# Design review: a minibinder against Smc

The target is chromosome partition protein Smc from Sporomusaceae.

Target sequence: MDEILKQILEGQKQITQRLDRMESNLSDLKTTVNNIEGQQQENTRIIHALRHNSEEVNAQLHNIGHNLNVLTGKTSTKEDISELNAKFNILNNRLFQQEATIHQLKSVK

Starting binder sequence: SEESNEEIEEAIRAIIEAQEKQVKAARQLVDIMRENGLIDDETAAELEAIIDRMERAIRNGGNRSEFPQLRQQFLQLIARAIRS

Modelled complex:
Amino acid sequence: MDEILKQILEGQKQITQRLDRMESNLSDLKTTVNNIEGQQQENTRIIHALRHNSEEVNAQLHNIGHNLNVLTGKTSTKEDISELNAKFNILNNRLFQQEATIHQLKSVK
Amino acid sequence: SEESNEEIEEAIRAIIEAQEKQVKAARQLVDIMRENGLIDDETAAELEAIIDRMERAIRNGGNRSEFPQLRQQFLQLIARAIRS
């Protein structure tokens, strides 16, 4: 009787310890899932912004390409080139941000 | 998760396409400057070397992270060339 009671109490202790570890693991998992969900929502927002920004980049590149085509076959001055270079620099600043954002979302080569 | 990965891949393709268009535009700009006598042969060769590095950076096996720096170097050299 006394030894059977000790075995039952030891078994209950071990079950309780396993339940405590399971509870801790479930709490950690819940936190991890919540963090992943929050990061996915942020990633979705950033991706939508990147898509819009890509459309703006394409429009700016189209404008630069058009201006280059207009200058092709004409006599161009340093002032004409300076104006195009200014457009390139504005585009460059936009692209730096977009390239950096993509590197954050994905390990890049 | 699958949709997010596809959208990220689409964004990457759009950036690569923009970089390819920038390489083409950069070559056209150098050609225009050379044809108009705005740069000498040495400067034109230096600009073309930077453009070649830009193009290699975006090809398969290239180090794409170099492209923004190379683009900045190109634009700085253009600015110096038109000041003189």

Every structure and outcome described here is a computed prediction, and none has been measured.

## Binder helices 1 and 3

The A11Q/S65K variant is predicted to associate with the target more readily than its parent, the starting design. On binder helix 1, Ala11 only grazes target Leu50 and Ile102. The longer Gln11 rests against target Leu50 and Arg51 and hydrogen-bonds to Ser54. Binder position 65 makes no lasting contact as serine or lysine, so glutamine is the likelier contributor, although neither is tested alone. Both mutations carry forward into the new parent.

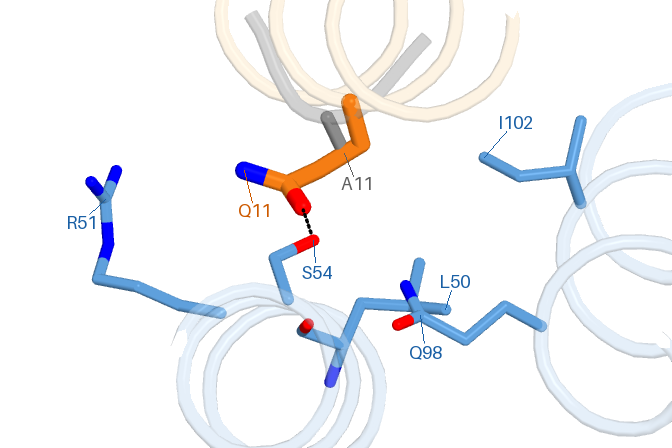
A11Q beside target Leu50, Arg51 and Ser54, with the old side chain gray, the new one orange and target residues blue. Each close-up shows one of several predicted models, with close polar atoms joined by dashes; the text counts only contacts that most of the models share.

Versus the parent, I15Q/P68A/L75I is predicted to bind far worse. In the parent, binder Ile15 lies against target Gln98, Glu99 and Ile102, binder Leu75 meets target Phe88, Asn89 and Asn92, and binder Pro68 hardly engages. The variant cannot be placed reliably, so its contacts are unknown. A polar amide at 15 or branching near the backbone at 75 could disturb packing, but the cause is unresolved. The parent stays.

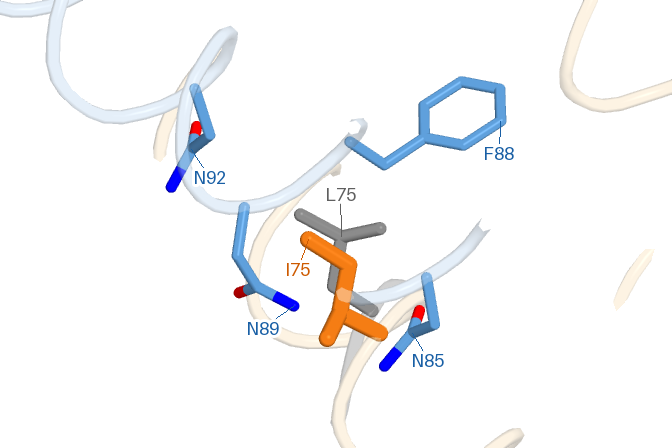
L75I near target Phe88, Asn89 and Asn92, with the variant laid onto the parent's pose.

With I15L/Q22F/P68V, modelled binding to the target rises. Binder Leu15 keeps the same neighbors as isoleucine. Binder Phe22 retains glutamine's contacts with target Leu91 and Leu95 and adds Phe88, while binder Val68 settles against target Phe96, which proline only brushed. Better coverage of these hydrophobic side chains plausibly outweighs the loss of hydrogen bonds from binder Gln11 and Gln28 to target Ser54 and Asn69, respectively. The credit belongs to the set, and all three mutations join the parent.

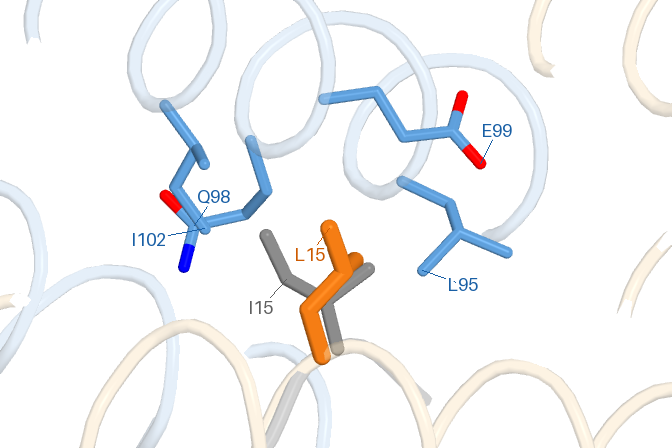
I15L among target Leu95, Gln98, Glu99 and Ile102.

## Along binder helix 1

E7D/K21R/L29M is computed to perform like the parent. Binder Asp7, though shorter than glutamate, keeps the salt bridge to target Arg51 and the contact with Ile47. Binder Arg21 stays on target Leu61 and adds a hydrogen bond to Asn58. Binder Met29 touches target Leu68, Ile81 and Phe88 as leucine does, and also reaches Leu84. The added contacts bring no net advantage, and the mutations are not kept.

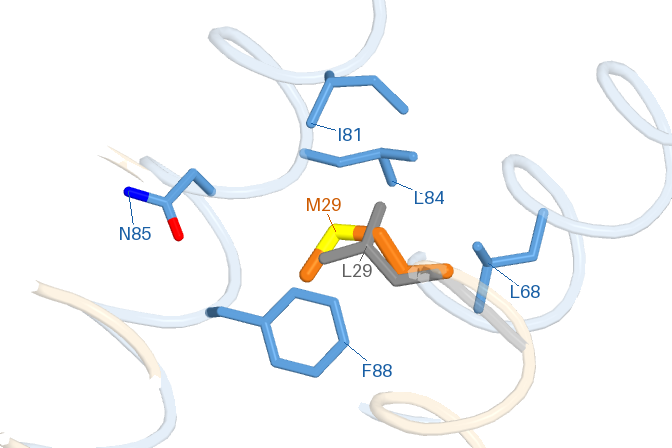
L29M among target Leu68, Ile81, Leu84 and Phe88.

The E2G/L29M variant should bind the target about as well as the parent. Binder position 2 has no persistent contact before or after. Met29 again reaches target Leu84, but binder Ile32 loses target Leu71 and binder Leu38 loses target Ile81. The flexible methionine appears to redistribute packing in this hydrophobic patch without improving it. The parent is unchanged.

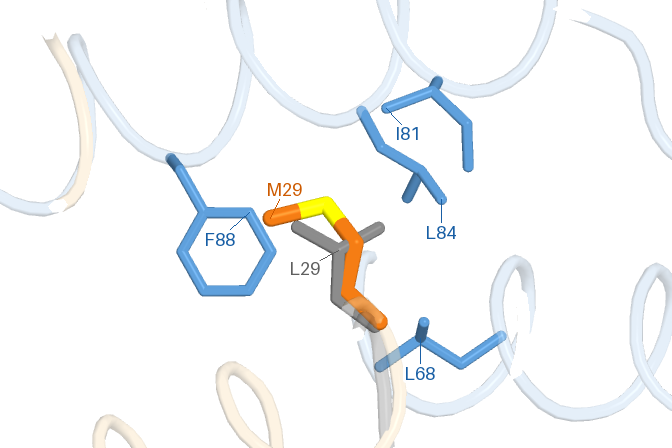
L29M with target Leu68, Ile81, Leu84 and Phe88 around it.

E2G/I8V/R64A is expected to associate about as readily as the parent. Binder Gly2 remains off the interface, and Val8 touches target Ile47 and Leu105 just as isoleucine does, so a slightly smaller hydrophobic residue seems sufficient. Binder Ala64 gives up arginine's contact with target Glu99 at no evident cost, suggesting that this contact is peripheral. None of these mutations is retained.

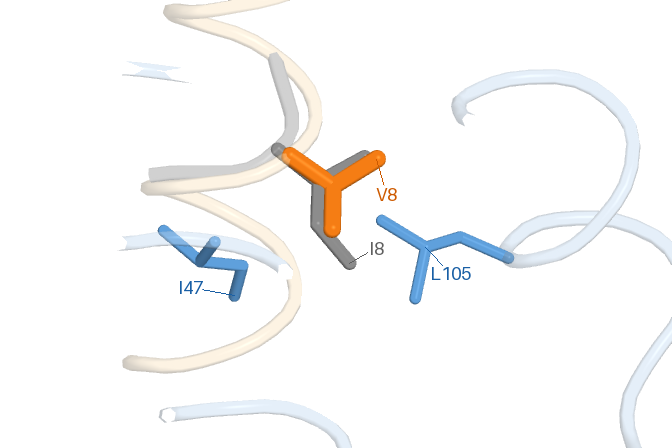
I8V next to target Ile47 and Leu105.

Versus the parent, E3P/K21R binds about equally well in the prediction. Binder position 3 makes no steady contact either way, and proline is often tolerated in the first turn of a helix. Binder Arg21 preserves lysine's contact with target Leu61 and again hydrogen-bonds to Asn58. That bond may earn little because it replaces bonds to water. The parent stands.

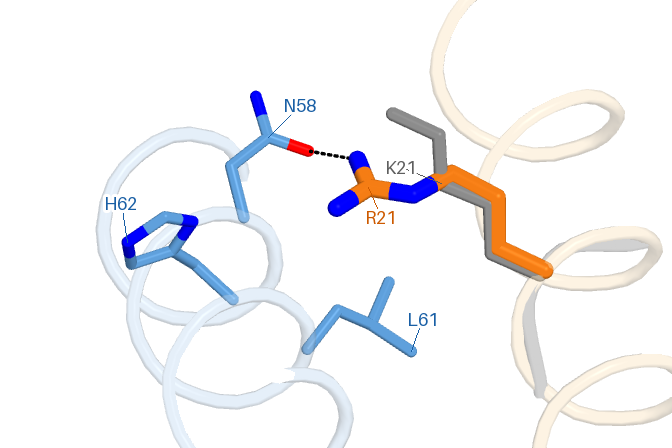
K21R beside target Asn58, Leu61 and His62.

With F22M/A25N/R64A, predicted binding drops sharply. Binder Met22 keeps phenylalanine's partners, target Phe88, Leu91 and Leu95, and adds Asn92. Binder Ala25 sits against target Phe88, whereas Asn25 meets target Leu84 and hydrogen-bonds to its backbone. The binder shifts: its position 64 still touches target Glu99, but its Glu7 and Ile8 leave target Ile47 and its Gln11 leaves target Leu50. A larger, polar residue at 25 may fit poorly beside the target's aromatic ring, though removing the ring at 22 could also matter. The variant is set aside.

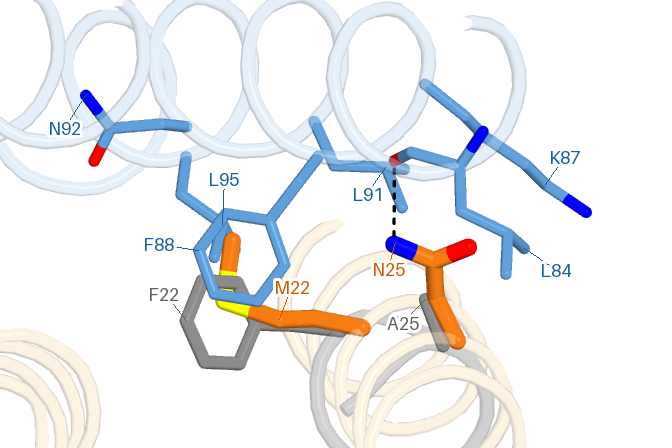
F22M and A25N near target Leu84, Phe88, Leu91 and Leu95, with the parent laid onto the variant's pose.

## Binder helix 3 and accompanying sites

E3P/I82V performs like the parent in the model. Binder Pro3 again has no stable partner. Near the binder's C terminus, Val82 keeps isoleucine's contacts with target Lys78, Ile81 and Ser82, so the smaller branched residue apparently covers this site adequately. The backbone of binder Ser84 loses its hydrogen bond to target Lys78 without a clear penalty. Neither mutation carries forward.

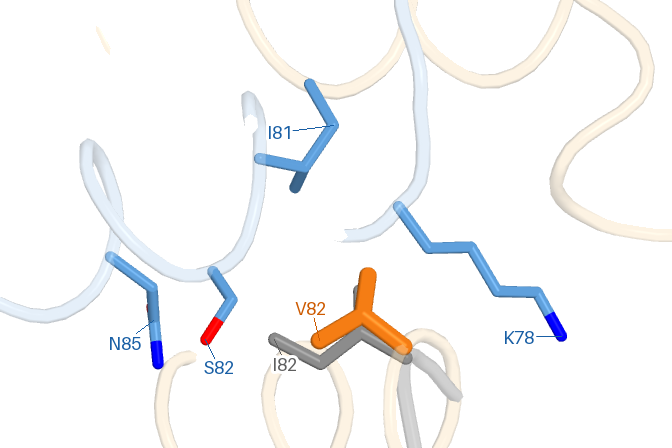
I82V against target Lys78, Ile81 and Ser82.

The A44L/I82V variant should hold the target about as tightly as the parent does. Position 44, on binder helix 2, does not engage the target as alanine or leucine, and Val82 again preserves the existing contacts. Binder Leu29 picks up target Leu84, and the backbone of binder Leu75 gains a hydrogen bond to target Asn85, with no apparent benefit. The parent is retained.

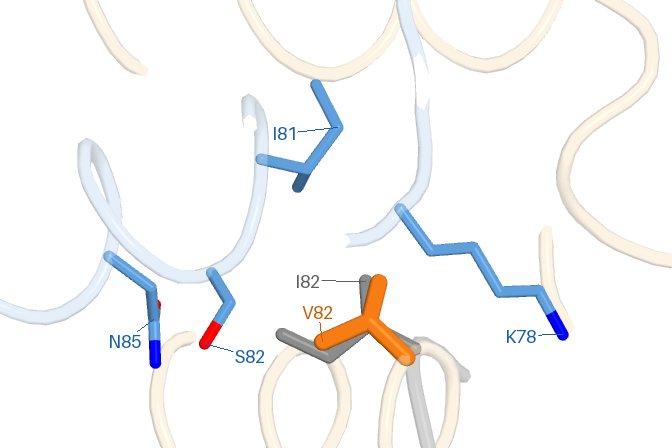
I82V with target Lys78, Ile81, Ser82 and Asn85.

R56E/R64A is modelled as associating about as readily as the parent. The charge reversal at binder position 56 falls on helix 2, where neither side chain has a regular target contact. Binder Ala64 again lets go of target Glu99, which strengthens the inference that Arg64 is dispensable. With no gain, the parent stays as it is.

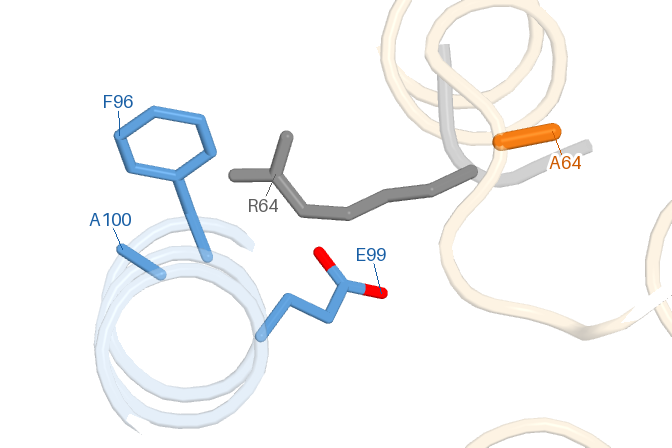
R64A near target Phe96, Glu99 and Ala100.

Versus the parent, Q11D/I82Y is computed to bind far worse. The parent's Gln11 rests on target Leu50, and its Ile82 fits against target Lys78, Ile81 and Ser82. No dependable arrangement emerges for the variant, so any explanation is tentative. Aspartate would bring a short, charged group toward a leucine, while tyrosine may be too bulky for a site that accepts isoleucine and valine. Both mutations are dropped.

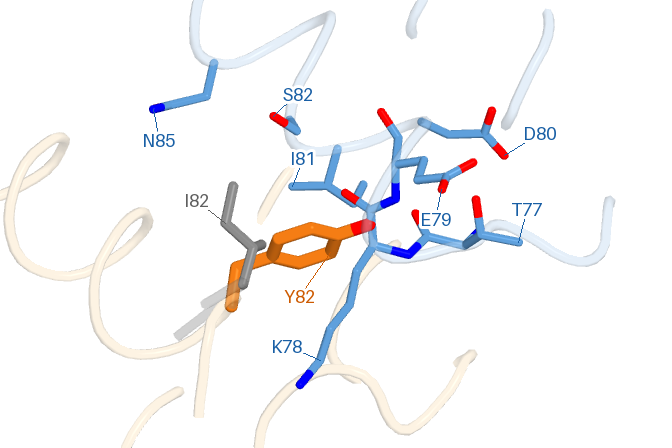
I82Y near target Lys78, Ile81 and Ser82, with the variant laid onto the parent's pose.

With S4Y/A25V/R71H, modelled binding falls steeply. Binder Arg71 hydrogen-bonds to target Asn92, lies along Leu95 and forms a salt bridge with Glu99. The shorter, mostly neutral histidine keeps only the Asn92 interactions. The other mutations add contacts: binder Tyr4 reaches target Asn43, Ile47 and Leu105 where serine only skimmed Ile47, and binder Val25 meets target Ile64 and Leu68 as well as Phe88. However, binder Ile8, Ile32 and Leu38 each lose packing. The missing salt bridge and crowding by the larger residues are both plausible causes. The parent remains.

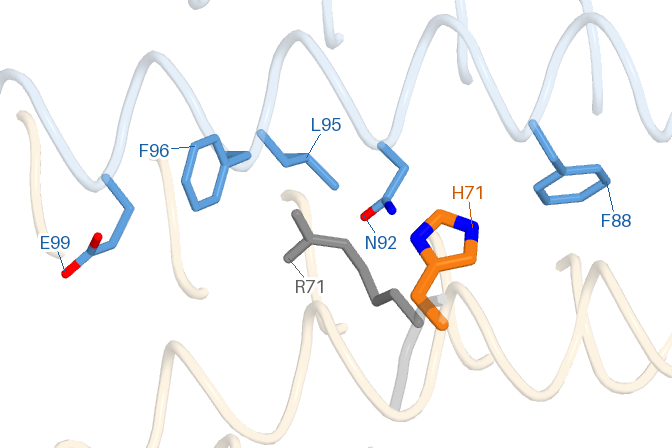
R71H beside target Asn92, Leu95 and Glu99.

M33I/R71E/I82G underperforms the parent in the prediction. Binder Ile33 keeps methionine's contact with target Ile81. Binder Glu71 still touches target Asn92 but loses the hydrogen bond, the Leu95 contact and the salt bridge to Glu99, whose charge it now shares. Binder Gly82 gives up isoleucine's packing and only grazes target Lys78, while binder Leu29 and Leu38 come away from target Ile81. The changes at 71 and 82 could each explain the decline, and nothing is carried forward.

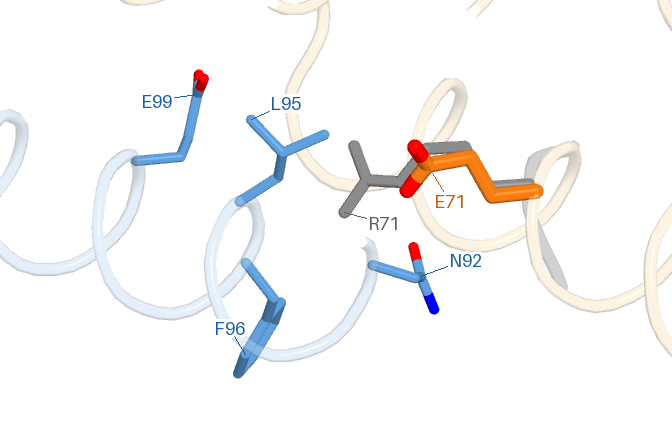
R71E facing target Asn92, Leu95 and Glu99.

## Around target Leu50, Leu71 and Glu99

The Q11W/A81L variant should bind about as well as the parent. Binder Trp11 extends beyond glutamine's contact with target Leu50 to cover Arg51, Ser54 and Ile102. In exchange, binder Glu7 and Ile8 lose target Ile47, and binder Ile12 loses target Ile102, so gains and losses may cancel. Binder position 81 only brushes target Lys78 as either residue. The mutations are not adopted.

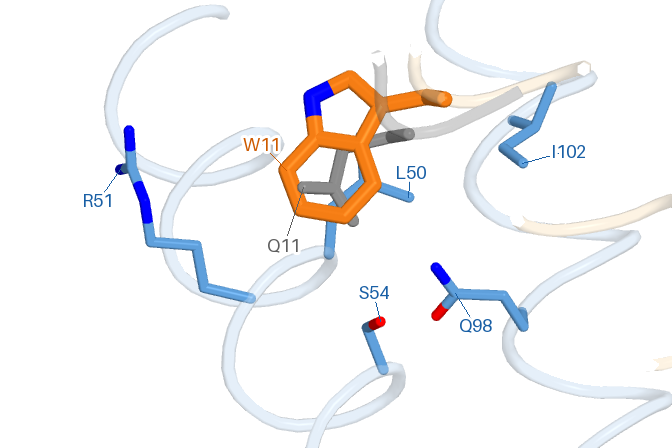
Q11W among target Leu50, Arg51, Ser54 and Ile102.

A14H/L15V/I32L is predicted to associate about as readily as the parent. Binder His14, like alanine, scarcely reaches target Ser54. Binder Val15 keeps target Gln98 and Ile102 but loses Glu99. Binder Leu32 stays on target Leu71 and trades Leu68 for Ser76 and Ile81. Positions 15 and 32 thus seem to accept aliphatic side chains of different shapes. The parent is kept.

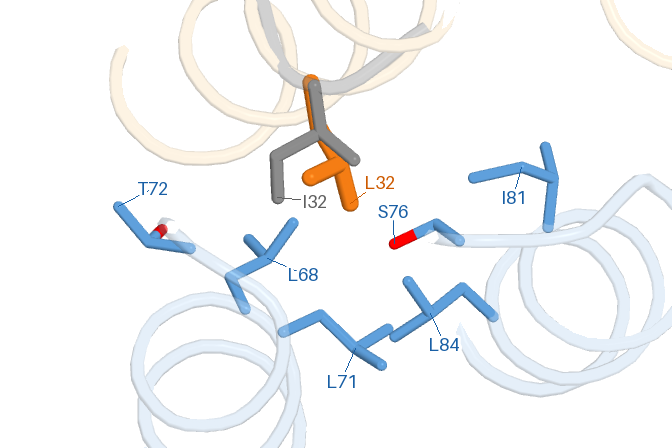
I32L near target Leu68, Leu71, Ser76 and Ile81.

Versus the parent, Q19Y/K21R/R64A is expected to bind about equally well. Binder Tyr19 hydrogen-bonds to target Glu99 as glutamine does, and also leans against it. Meanwhile, binder Ala64 and Leu15 lose touch with that glutamate, and Leu15 also leaves target Ile102, perhaps offsetting the new packing. Binder Arg21 keeps target Leu61, this time without a bond to Asn58. The parent does not change.

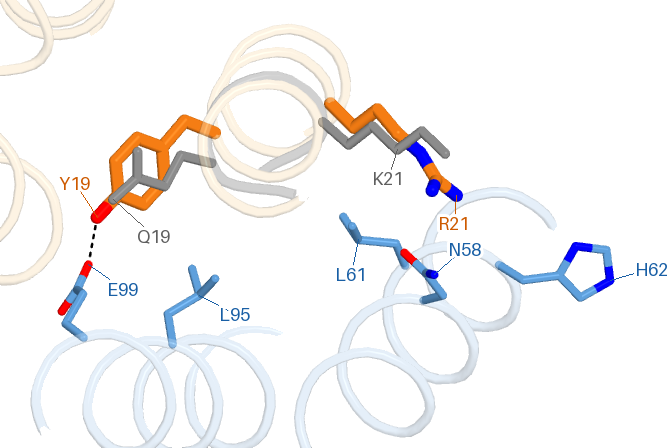
Q19Y and K21R with target Asn58, Leu61, Leu95 and Glu99.

With Q19H/V68R, computed binding holds steady. Binder His19 preserves the hydrogen bond to target Glu99 and adds a contact with Leu95. Binder Arg68 lies against target Phe96 as valine does, perhaps because its long chain offers similar nonpolar surface. Both mutations maintain the existing roles of their positions, and neither is taken up.

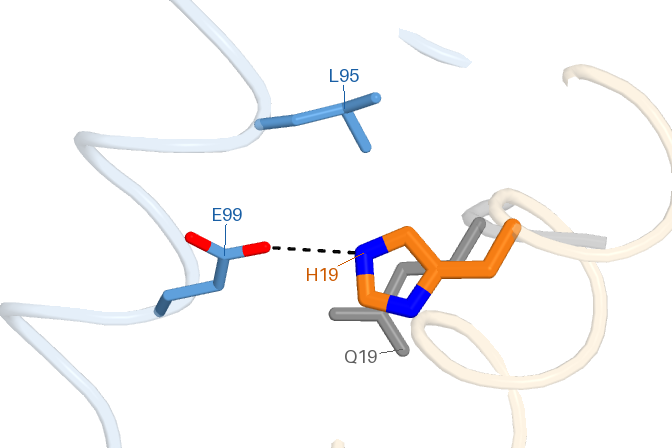
Q19H next to target Leu95 and Glu99.

## The whole interface

The best design overall is the third variant, which carries A11Q/I15L/Q22F/S65K/P68V relative to the start. It is predicted to bind far better than the starting design, and its interface is modelled with confidence.

Final binder sequence: SEESNEEIEEQIRALIEAQEKFVKAARQLVDIMRENGLIDDETAAELEAIIDRMERAIRNGGNRKEFVQLRQQFLQLIARAIRS

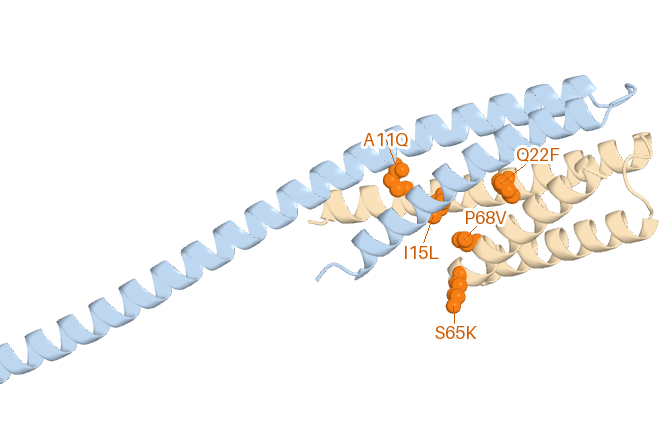
The final complex, with the target pale blue, the binder pale orange and side chains that differ from the start as orange spheres.

The predictions favor a long, largely hydrophobic face on binder helix 1, supported by helix 3. At its center, binder Phe22, Ala25, Leu29 and Leu75 gather around target Phe88. The favored combination is an aromatic ring at 22, a small residue at 25, leucine or methionine at 29 and leucine at 75. Aliphatic side chains at binder positions 8, 15, 32 and 82 extend the packing in both directions, and valine or arginine at 68 covers target Phe96.

Among polar contacts, the predictions favor binder Arg71 spanning target Asn92 and Glu99, a hydrogen-bond donor at binder 19 for that same glutamate, and an acidic residue at binder 7 for target Arg51. Binder position 11 accepts glutamine or tryptophan, both long enough to cover target Leu50.

The binder changes to avoid are glutamine at 15, isoleucine at 75, larger residues at 25, replacements for Arg71, aspartate at 11, and tyrosine or glycine at 82. Each appears only alongside other mutations in a variant predicted to be weaker, so none is individually established as the cause, and Tyr4, Met22, Ile33 and Ala68 share that uncertainty. Extra contacts alone are a poor guide, since the predictions often show no gain when neighboring residues give up packing in return.